Editing a nanobody against the single-stranded DNA-binding protein of Bacillus phage PZA

Target, the phage PZA single-stranded DNA-binding protein: MENTNIVKATFDTETLEGQIKIFNAQTGGGQSFKNLPDGTIIEATAIAQYKQVSDTYGDAKEETVTTIFAADGSLYSAISKTVAEAASDLIDLVTRHKLETFKVKVVQGTSSKGNVFFSLQLSL

Starting binder, a nanobody of 122 residues: QWQLVESGGGLVQAGGSLRLSCTASGFTVSLYPIGWYRQTAGNEREWVAFINNFGSILYADSVKGRFTISRDNAKNTVYLQMNSLKPEDTAVYYCAARVRKSGSPVDYTDYWGQGTPVTVSS

This is the structural model for those sequences.
């Protein structure tokens, strides 16, 4: 069956391997990359964006989750809009250039209101 | 409140079949990853099978080819069809949902059923 909840991924989500990646992200939880210092380099093999219904005490919301799959087996996830936008761009670049491994840099910044935000860059 | 209730357990002879049900109330089962687990006395719960909100399915190696997980959205129920049962399958079977908390990429709430016992006699 075709799955319509995948937004973008650097891998084929219809293969067994792709299904396992998504299951691990949904059930293993991984880590928030907000816990990583600014400038941290993740050695990544894949990125996926997928929709998932989340719920807090009956307040169900559909959210887009971005998950980075590291070469060492670690998972790093985020739900922020800034990360989702950066990840969408990174997925396009990785896919267009057929990169099997790539470096993702964690970028932290401060908004004009003083709020911390996170984004991602490809690192060479 | 969100509840999961297992049913369909019982006593069955080796080589027989049994169908377990996991019915949810308070939430729509198809929106969340749902798993079946089993536990014998003195041991930790062992994962058995999984169906996610995309409809993708995984099985533990020990049950692959014998057990089938499925979902009936109209009945808000997940099933575990257990065929070719062995005495080693004797356990209390639980279903569980892992629900991501809104606004968090990594925090979740686990909802467990109360379990349904399965005994497979030789």
């Amino acid at each position: 069956m075709e799955n319509t909840n995948i937004v973008k991924a650097t891998f084929d989500t219809e293969t067994l391997e792709g299904q396992i990646k998504i299951f691990n992200a949904q059930t293993g939880g991984g880590q928030s990359f907000k816990n990583l210092p600014d400038g941290t380099i993740i050695e990544a093999t894949a990125i996926a964006q997928y929709k998932q219904v989340s719920d807090t005490y009956g307040d169900a919301k559909e959210e887009t989750v971005t998950t980075i799959f590291a070469a060492d087996g670690s998972l790093y996830s985020a739900i922020s809009k800034t990360v989702a936008e950066a990840a969408s761009d990174l997925i396009d670049l990785v896919t267009r250039h057929k990169l099997e491994t790539f470096k993702v840099k964690v970028v932290q910044g401060t908004s004009s209101k003083g709020n911390v935000f996170f984004s991602l860059q490809l690192s060479l | 409140q969100w509840q999961l209730v297992e049913s369909g357990g019982g006593l069955v002879q080796a080589g027989g079949s049994l169908r377990l049900s996991c019915t949810a109330s308070g939430f729509t089962v198809s929106l969340y990853p749902i798993g079946w687990y089993r536990q014998t006395a003195g041991n930790e719960r062992e994962w058995v099978a999984f169906i996610n909100n995309f409809g993708s399915i995984l099985y533990a190696d020990s049950v692959k080819g014998r057990f089938t997980i499925s979902r009936d959205n109209a009945k808000n129920t997940v099933y575990l069809q257990m065929n070719s049962l062995k005495p080693e399958d004797t356990a209390v079977y639980y279903c569980a949902a892992r629900v991501r908390k809104s606004g968090s990429p990594v925090d979740y709430t686990d909802y467990w059923g109360q379990g349904t016992p399965v005994t497979v006699s030789s």

The site has two main parts. A helical stretch of the target, from Q19 to T27, offers the nonpolar side chains of I20, I22 and F23 beside the polar Q26, and is covered mostly by the binder's CDR2 loop. A target strand running from Y50 to T56 meets CDR1 and CDR3, with binder R100 hydrogen bonded to target D55, backbone to backbone. CDR3 also reaches target Q31, S32, E63, V65, S77 and A78.

All structures and binding outcomes here are computed predictions, not measurements. Residues are numbered sequentially along each chain, without an antibody numbering scheme. Each mutant is made from, and compared with, the best design so far, called the parent.

1. Introduced into the parent, I57L produces no net change in predicted binding. Binder I57 lies in CDR2 but makes no consistent contact with the target, so exchanging it for its isomer plausibly has little to disturb. The mutant cannot be placed on the target with confidence, which leaves the leucine's contacts unknown. The parent keeps I57.

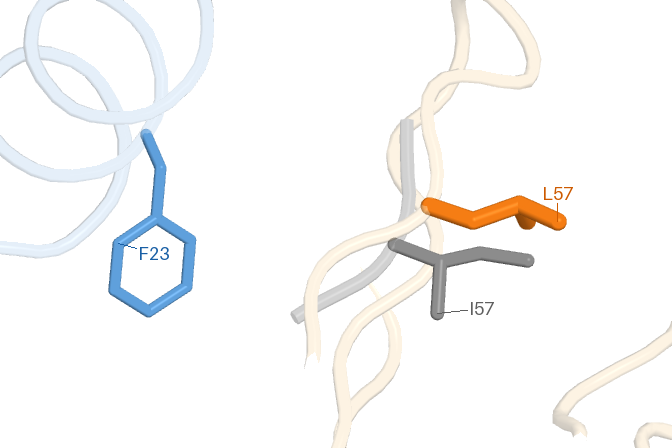
The I57L edit near target F23, with the old side chain in gray, the new one in orange and the target's residues in blue. Throughout, dashed lines are the polar contacts of just the one model drawn; the description keeps to bonds found in a majority of the models.

2. For the R98V mutant, the computed affinity holds steady. In the parent, this CDR3 arginine rests against target T27 and hydrogen bonds to its backbone. A valine side chain cannot make that bond, which suggests that the bond is dispensable, although the modelled complex is too uncertain to show what valine does instead. The edit is not carried forward.

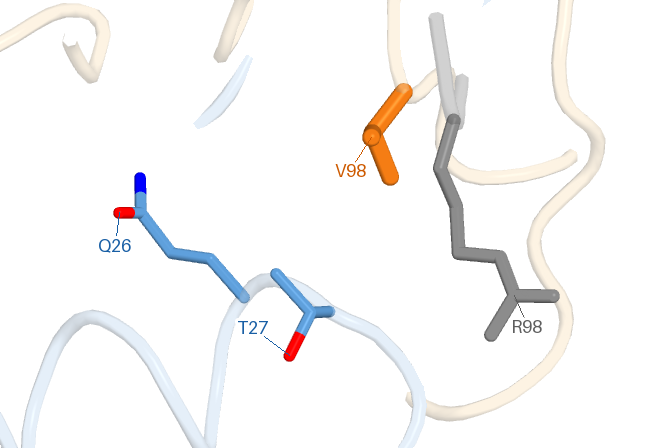
The R98V edit with target Q26 and T27.

3. If the binder is given V106F, it is expected to bind the target worse. V106, in CDR3, lies against target Q31 in a loop just beyond the helical stretch. A phenyl ring may be too bulky for a place that suits the compact valine, but there is no reliable mutant structure to confirm this. V106 stays.

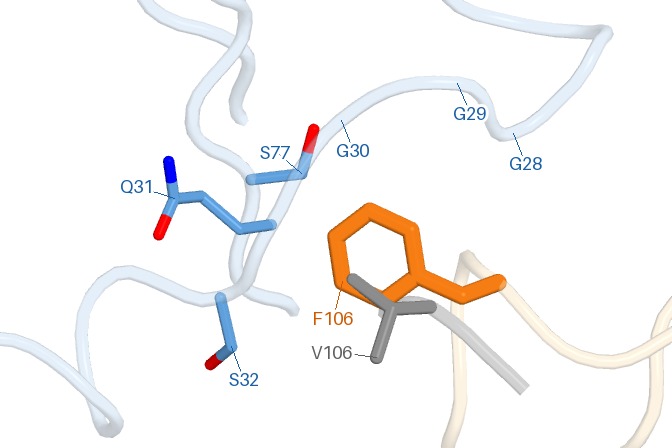
The V106F edit with target residues G28 to S32 and S77.

4. In the parent, F54L produces a loss in predicted binding. F54 of CDR2 nestles among target N3, N5, I6, I22 and Y50, and its backbone hydrogen bonds to N3. Leucine is still hydrophobic, but it is smaller and lacks a flat face, so it probably spans these residues less well. Its own placement is uncertain, and the parent keeps F54.

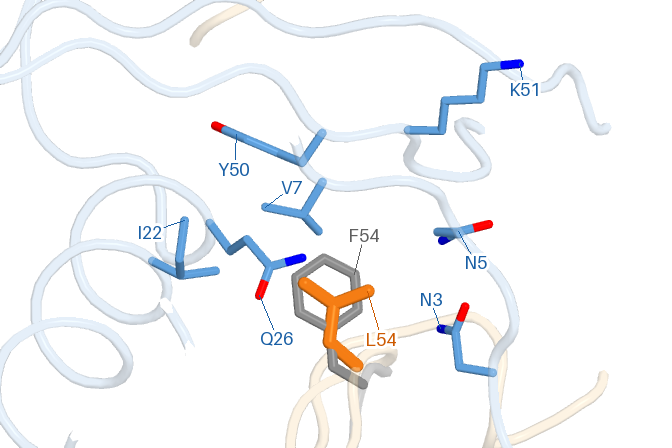
The F54L edit with target residues including N3, N5, V7, I22 and Y50.

5. For the S102H mutant, the predicted affinity declines. In CDR3, the S102 side chain hydrogen bonds to target S54 and to the backbone of D59, while its own backbone bonds to target T56. An imidazole ring is unlikely to reproduce the close geometry of a small hydroxyl group, though the mutant gives no dependable structure in which to check. The edit is dropped.

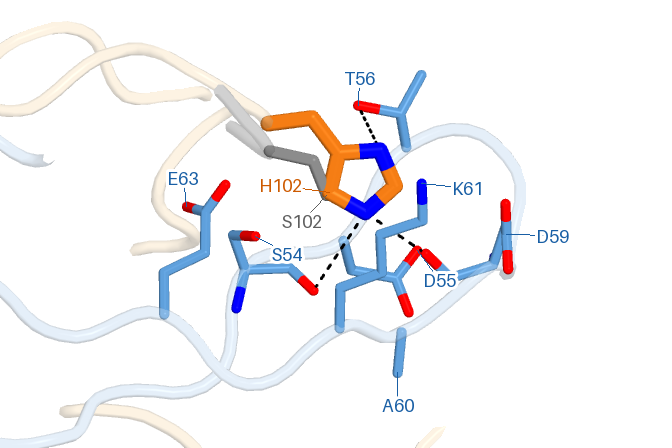
The S102H edit with target residues including S54, T56, D59 and E63.

6. Given V106N, the binder is predicted to hold the target less well. Asparagine is near valine in size, but it puts a polar amide where a nonpolar group lay against target Q31. Its contacts cannot be assigned with confidence. Taken with V106F, the result suggests that this position prefers a side chain that is both compact and nonpolar, and valine is retained.

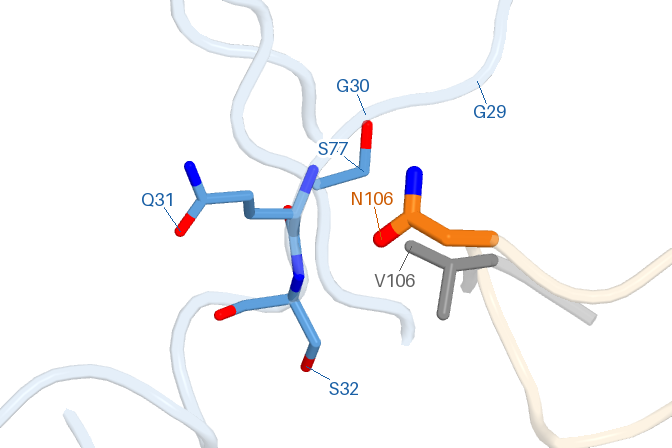
The V106N edit with target residues G29 to S32 and S77.

7. Introduced into the parent, F54Y lowers predicted binding. Tyrosine keeps the ring that lies between the target's N-terminal segment, I22 and Y50, and adds only a hydroxyl. That group may lack room or a hydrogen bonding partner, but the mutant's position on the target is too doubtful to tell. Since leucine also loses ground, the site seems to favor the particular shape of phenylalanine, which stays.

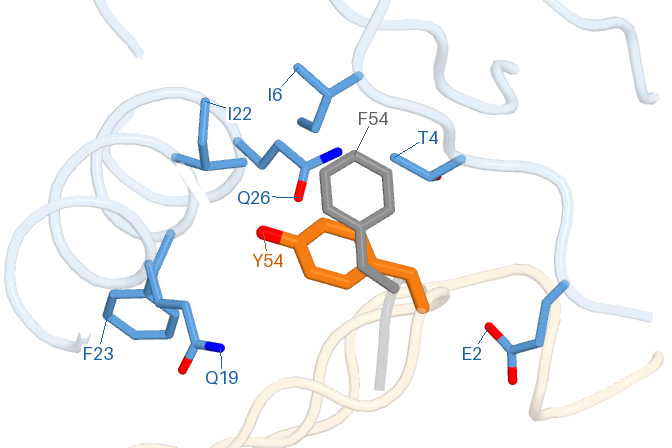
The F54Y edit with target residues including I6, Q19, I22, F23 and Q26.

8. For the K101H mutant, the modelled affinity is about unchanged. Lysine and histidine alike only graze target S54, D55, T56 and E63 from this CDR3 position. Elsewhere, the backbone of binder N53 gains a hydrogen bond to target N5, while binder F50, F54 and V99 lose their packing against target T27, N3 and D55, respectively. The side chain at 101 appears to contribute little, and the starting design remains the parent.

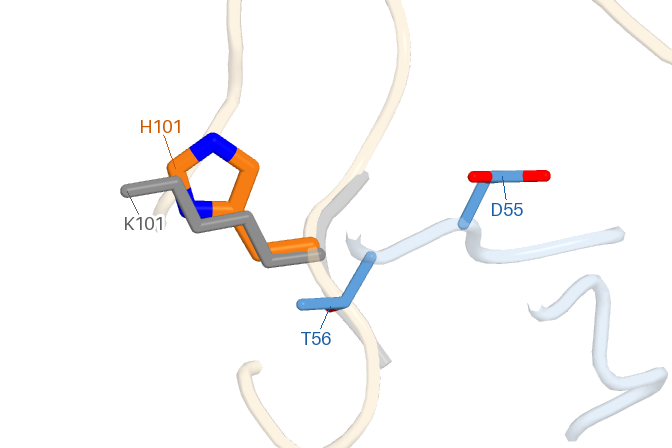
The K101H edit with target D55 and T56.

9. If the binder is given S56W, it is expected to bind the target better. The small CDR2 serine touches only target Q19. Tryptophan keeps that contact and extends to target I6, T13, I22 and F23, while binder V106 picks up target G30. The likely source of the gain is that the broad indole ring covers nonpolar surface that serine cannot reach. The S56W mutant becomes the parent.

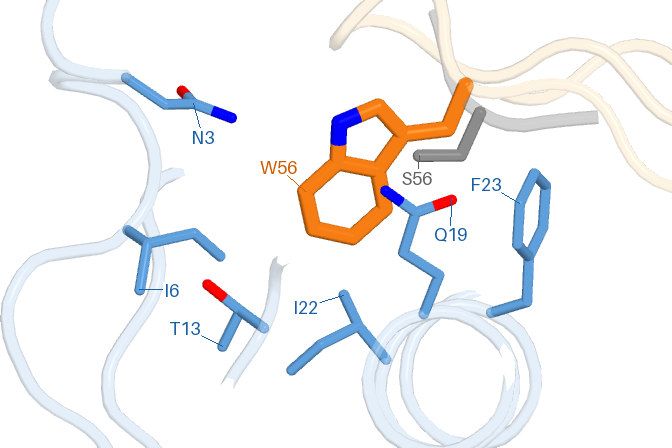
The S56W edit with target N3, I6, T13, Q19, I22 and F23.

10. Introduced into the new parent, Y32I leaves predicted binding about where it was. The CDR1 tyrosine leans on target V53, which isoleucine scarcely reaches. Binder W2, in the framework, gains a hydrogen bond to the backbone of target D55 and a contact with T56, and binder F54 trades target I6 for V7. Meanwhile binder W56 loses target I6, and binder R100 loses its hydrogen bond to target Q52. These shifts may offset one another, and Y32 is kept.

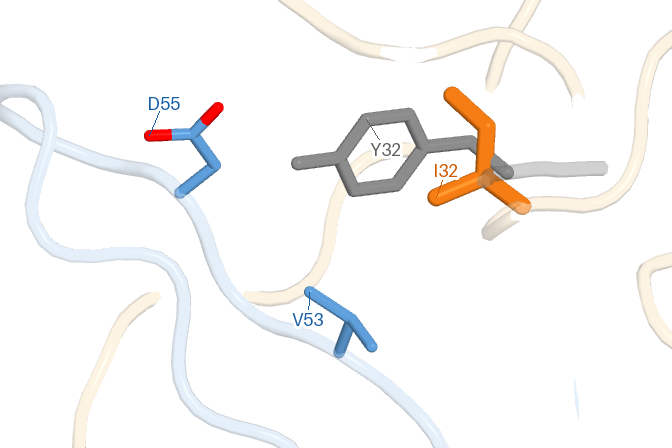
The Y32I edit with target V53 and D55.

11. For the R98N mutant, the predicted affinity holds steady. Asparagine still lies against target T27 but does not bond to its backbone. Nearby, binder Y108 loses its hydrogen bonds to the backbone of target A25 and Q26, while binder R100 gains one to the A25 backbone, and CDR3 packing shifts in places. As with R98V, the arginine's hydrogen bond seems unnecessary. The parent is unchanged.

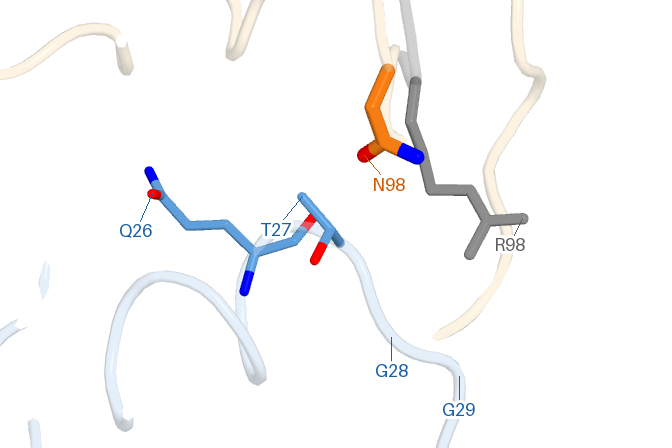
The R98N edit with target Q26, T27, G28 and G29.

12. Given R98S, the binder is expected to bind more weakly. Serine also touches target T27 without the hydrogen bond. Binder R100 gives up its bond to target Q52 and forms a salt bridge with target E63, and binder L58 gains a contact with target Q19. These contacts do not explain the decline, since the T27 bond is lost harmlessly in R98N and the Q52 bond in Y32I. Perhaps serine is too small to support the loop as arginine, valine and asparagine can. R98 stays.

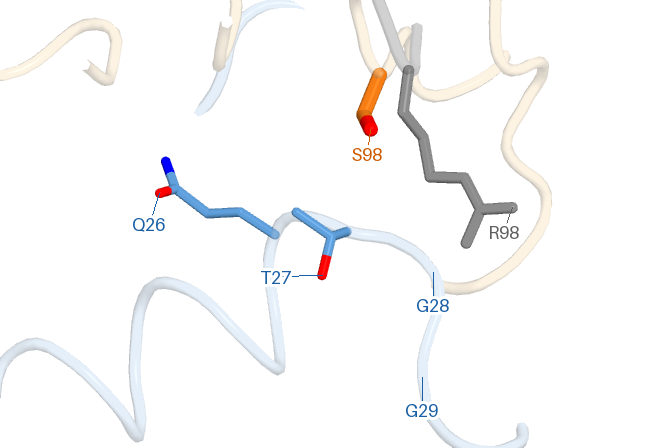
The R98S edit with target Q26, T27, G28 and G29.

13. In the parent, S102P produces no net change in computed binding. Here the serine's backbone hydrogen bonds to target T56, whereas proline, which has no backbone NH, loses that bond and only brushes target S54 and D55. Binder L31 and P33 lose their packing against target V53 and Q26, respectively, and binder R100 loses its bond to target Q52. In possible compensation, binder W2 gains contacts with target T56 and Y57, including a hydrogen bond to the T56 backbone. Compact proline may be easier to accommodate than histidine, but it offers no advantage and is not kept.

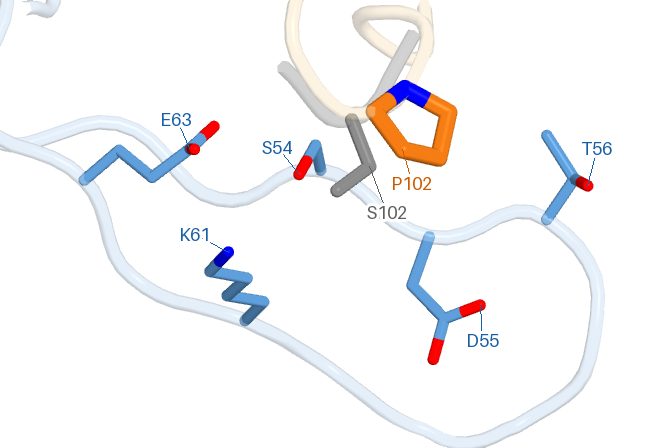
The S102P edit with target S54, D55, T56, K61 and E63.

14. For the Y108F mutant, the predicted affinity improves. The CDR3 tyrosine rests on target Q26 and hydrogen bonds to the backbone of A25 and Q26. Phenylalanine gives up those bonds and lies against target Q26 and G29. Binder R100 now bonds to the target's A25 backbone and to Y50, and binder S102 to the backbone of target T56, although binder V106 loses target G30. Removing the hydroxyl may let R100 take over a polar partner while the ring goes on packing. The mutant, carrying S56W and Y108F, becomes the parent.

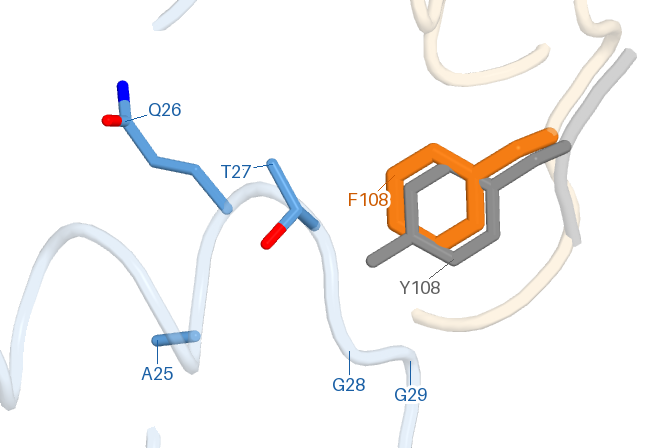
The Y108F edit with target residues A25 to G29.

15. If the binder is given P33L, it is predicted to bind the target far better. The CDR1 proline touches target Q26 and T27, whereas leucine keeps Q26 and reaches F23. Binder F50 gains packing against target T27, and binder N53 a hydrogen bond to the backbone of target K51. Binder R100 loses its bond to target A25, and binder V106 its contacts with target G29 and S32. Leucine plausibly completes a hydrophobic cluster around target F23, and replacing proline may also let the backbone settle differently. The edit is kept.

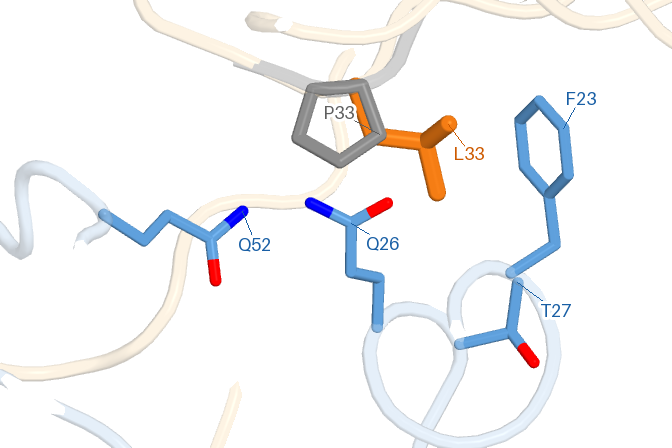
The P33L edit with target F23, Q26, T27 and Q52.

The best design overall carries P33L, S56W and Y108F, and is predicted to bind far better than the starting nanobody. Its interface is modelled with confidence.

Final binder: QWQLVESGGGLVQAGGSLRLSCTASGFTVSLYLIGWYRQTAGNEREWVAFINNFGWILYADSVKGRFTISRDNAKNTVYLQMNSLKPEDTAVYYCAARVRKSGSPVDFTDYWGQGTPVTVSS

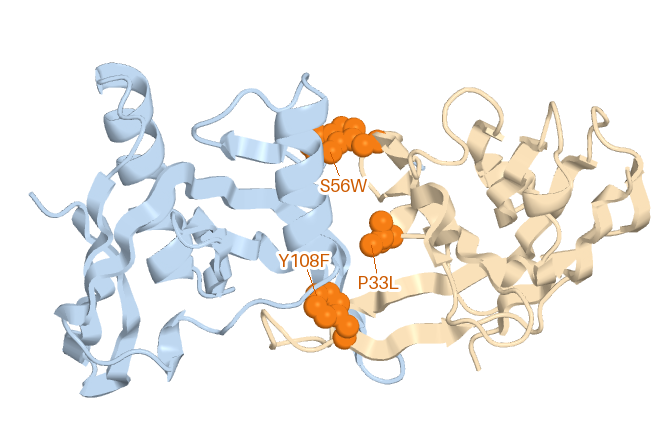
The whole final complex, with the target in pale blue, the binder in pale orange and the side chains that differ from the start as orange spheres.

On this target, the predictions favor generous nonpolar cover of the helical stretch. Binder L33, F50, W56 and L58 surround target F23, and the gains at 33 and 56 both come with larger hydrophobic side chains that reach it. Phenylalanine is preferred to tyrosine at binder position 54, against target N5, V7 and Y50, and at 108, against target Q26 to G28. Position 106 is best served, among the residues tried, by the compact valine against target Q31.

Polar contacts complete the modelled interface. Binder N52 and N53 hydrogen bond to target Q26, binder R100 to target Y50, Q52 and D55, and the small binder S102 to the target backbone at D55, T56 and D59. Of these binder residues only S102 is edited here, so the value of the others is inferred from structure alone.

The predictions argue against leucine or tyrosine at binder position 54, serine at 98, histidine at 102, and phenylalanine or asparagine at 106. They show no benefit from the edits tried at 32, 57 and 101. What they favor is more hydrophobic packing around target F23, with F54 and the compact CDR3 contacts left in place.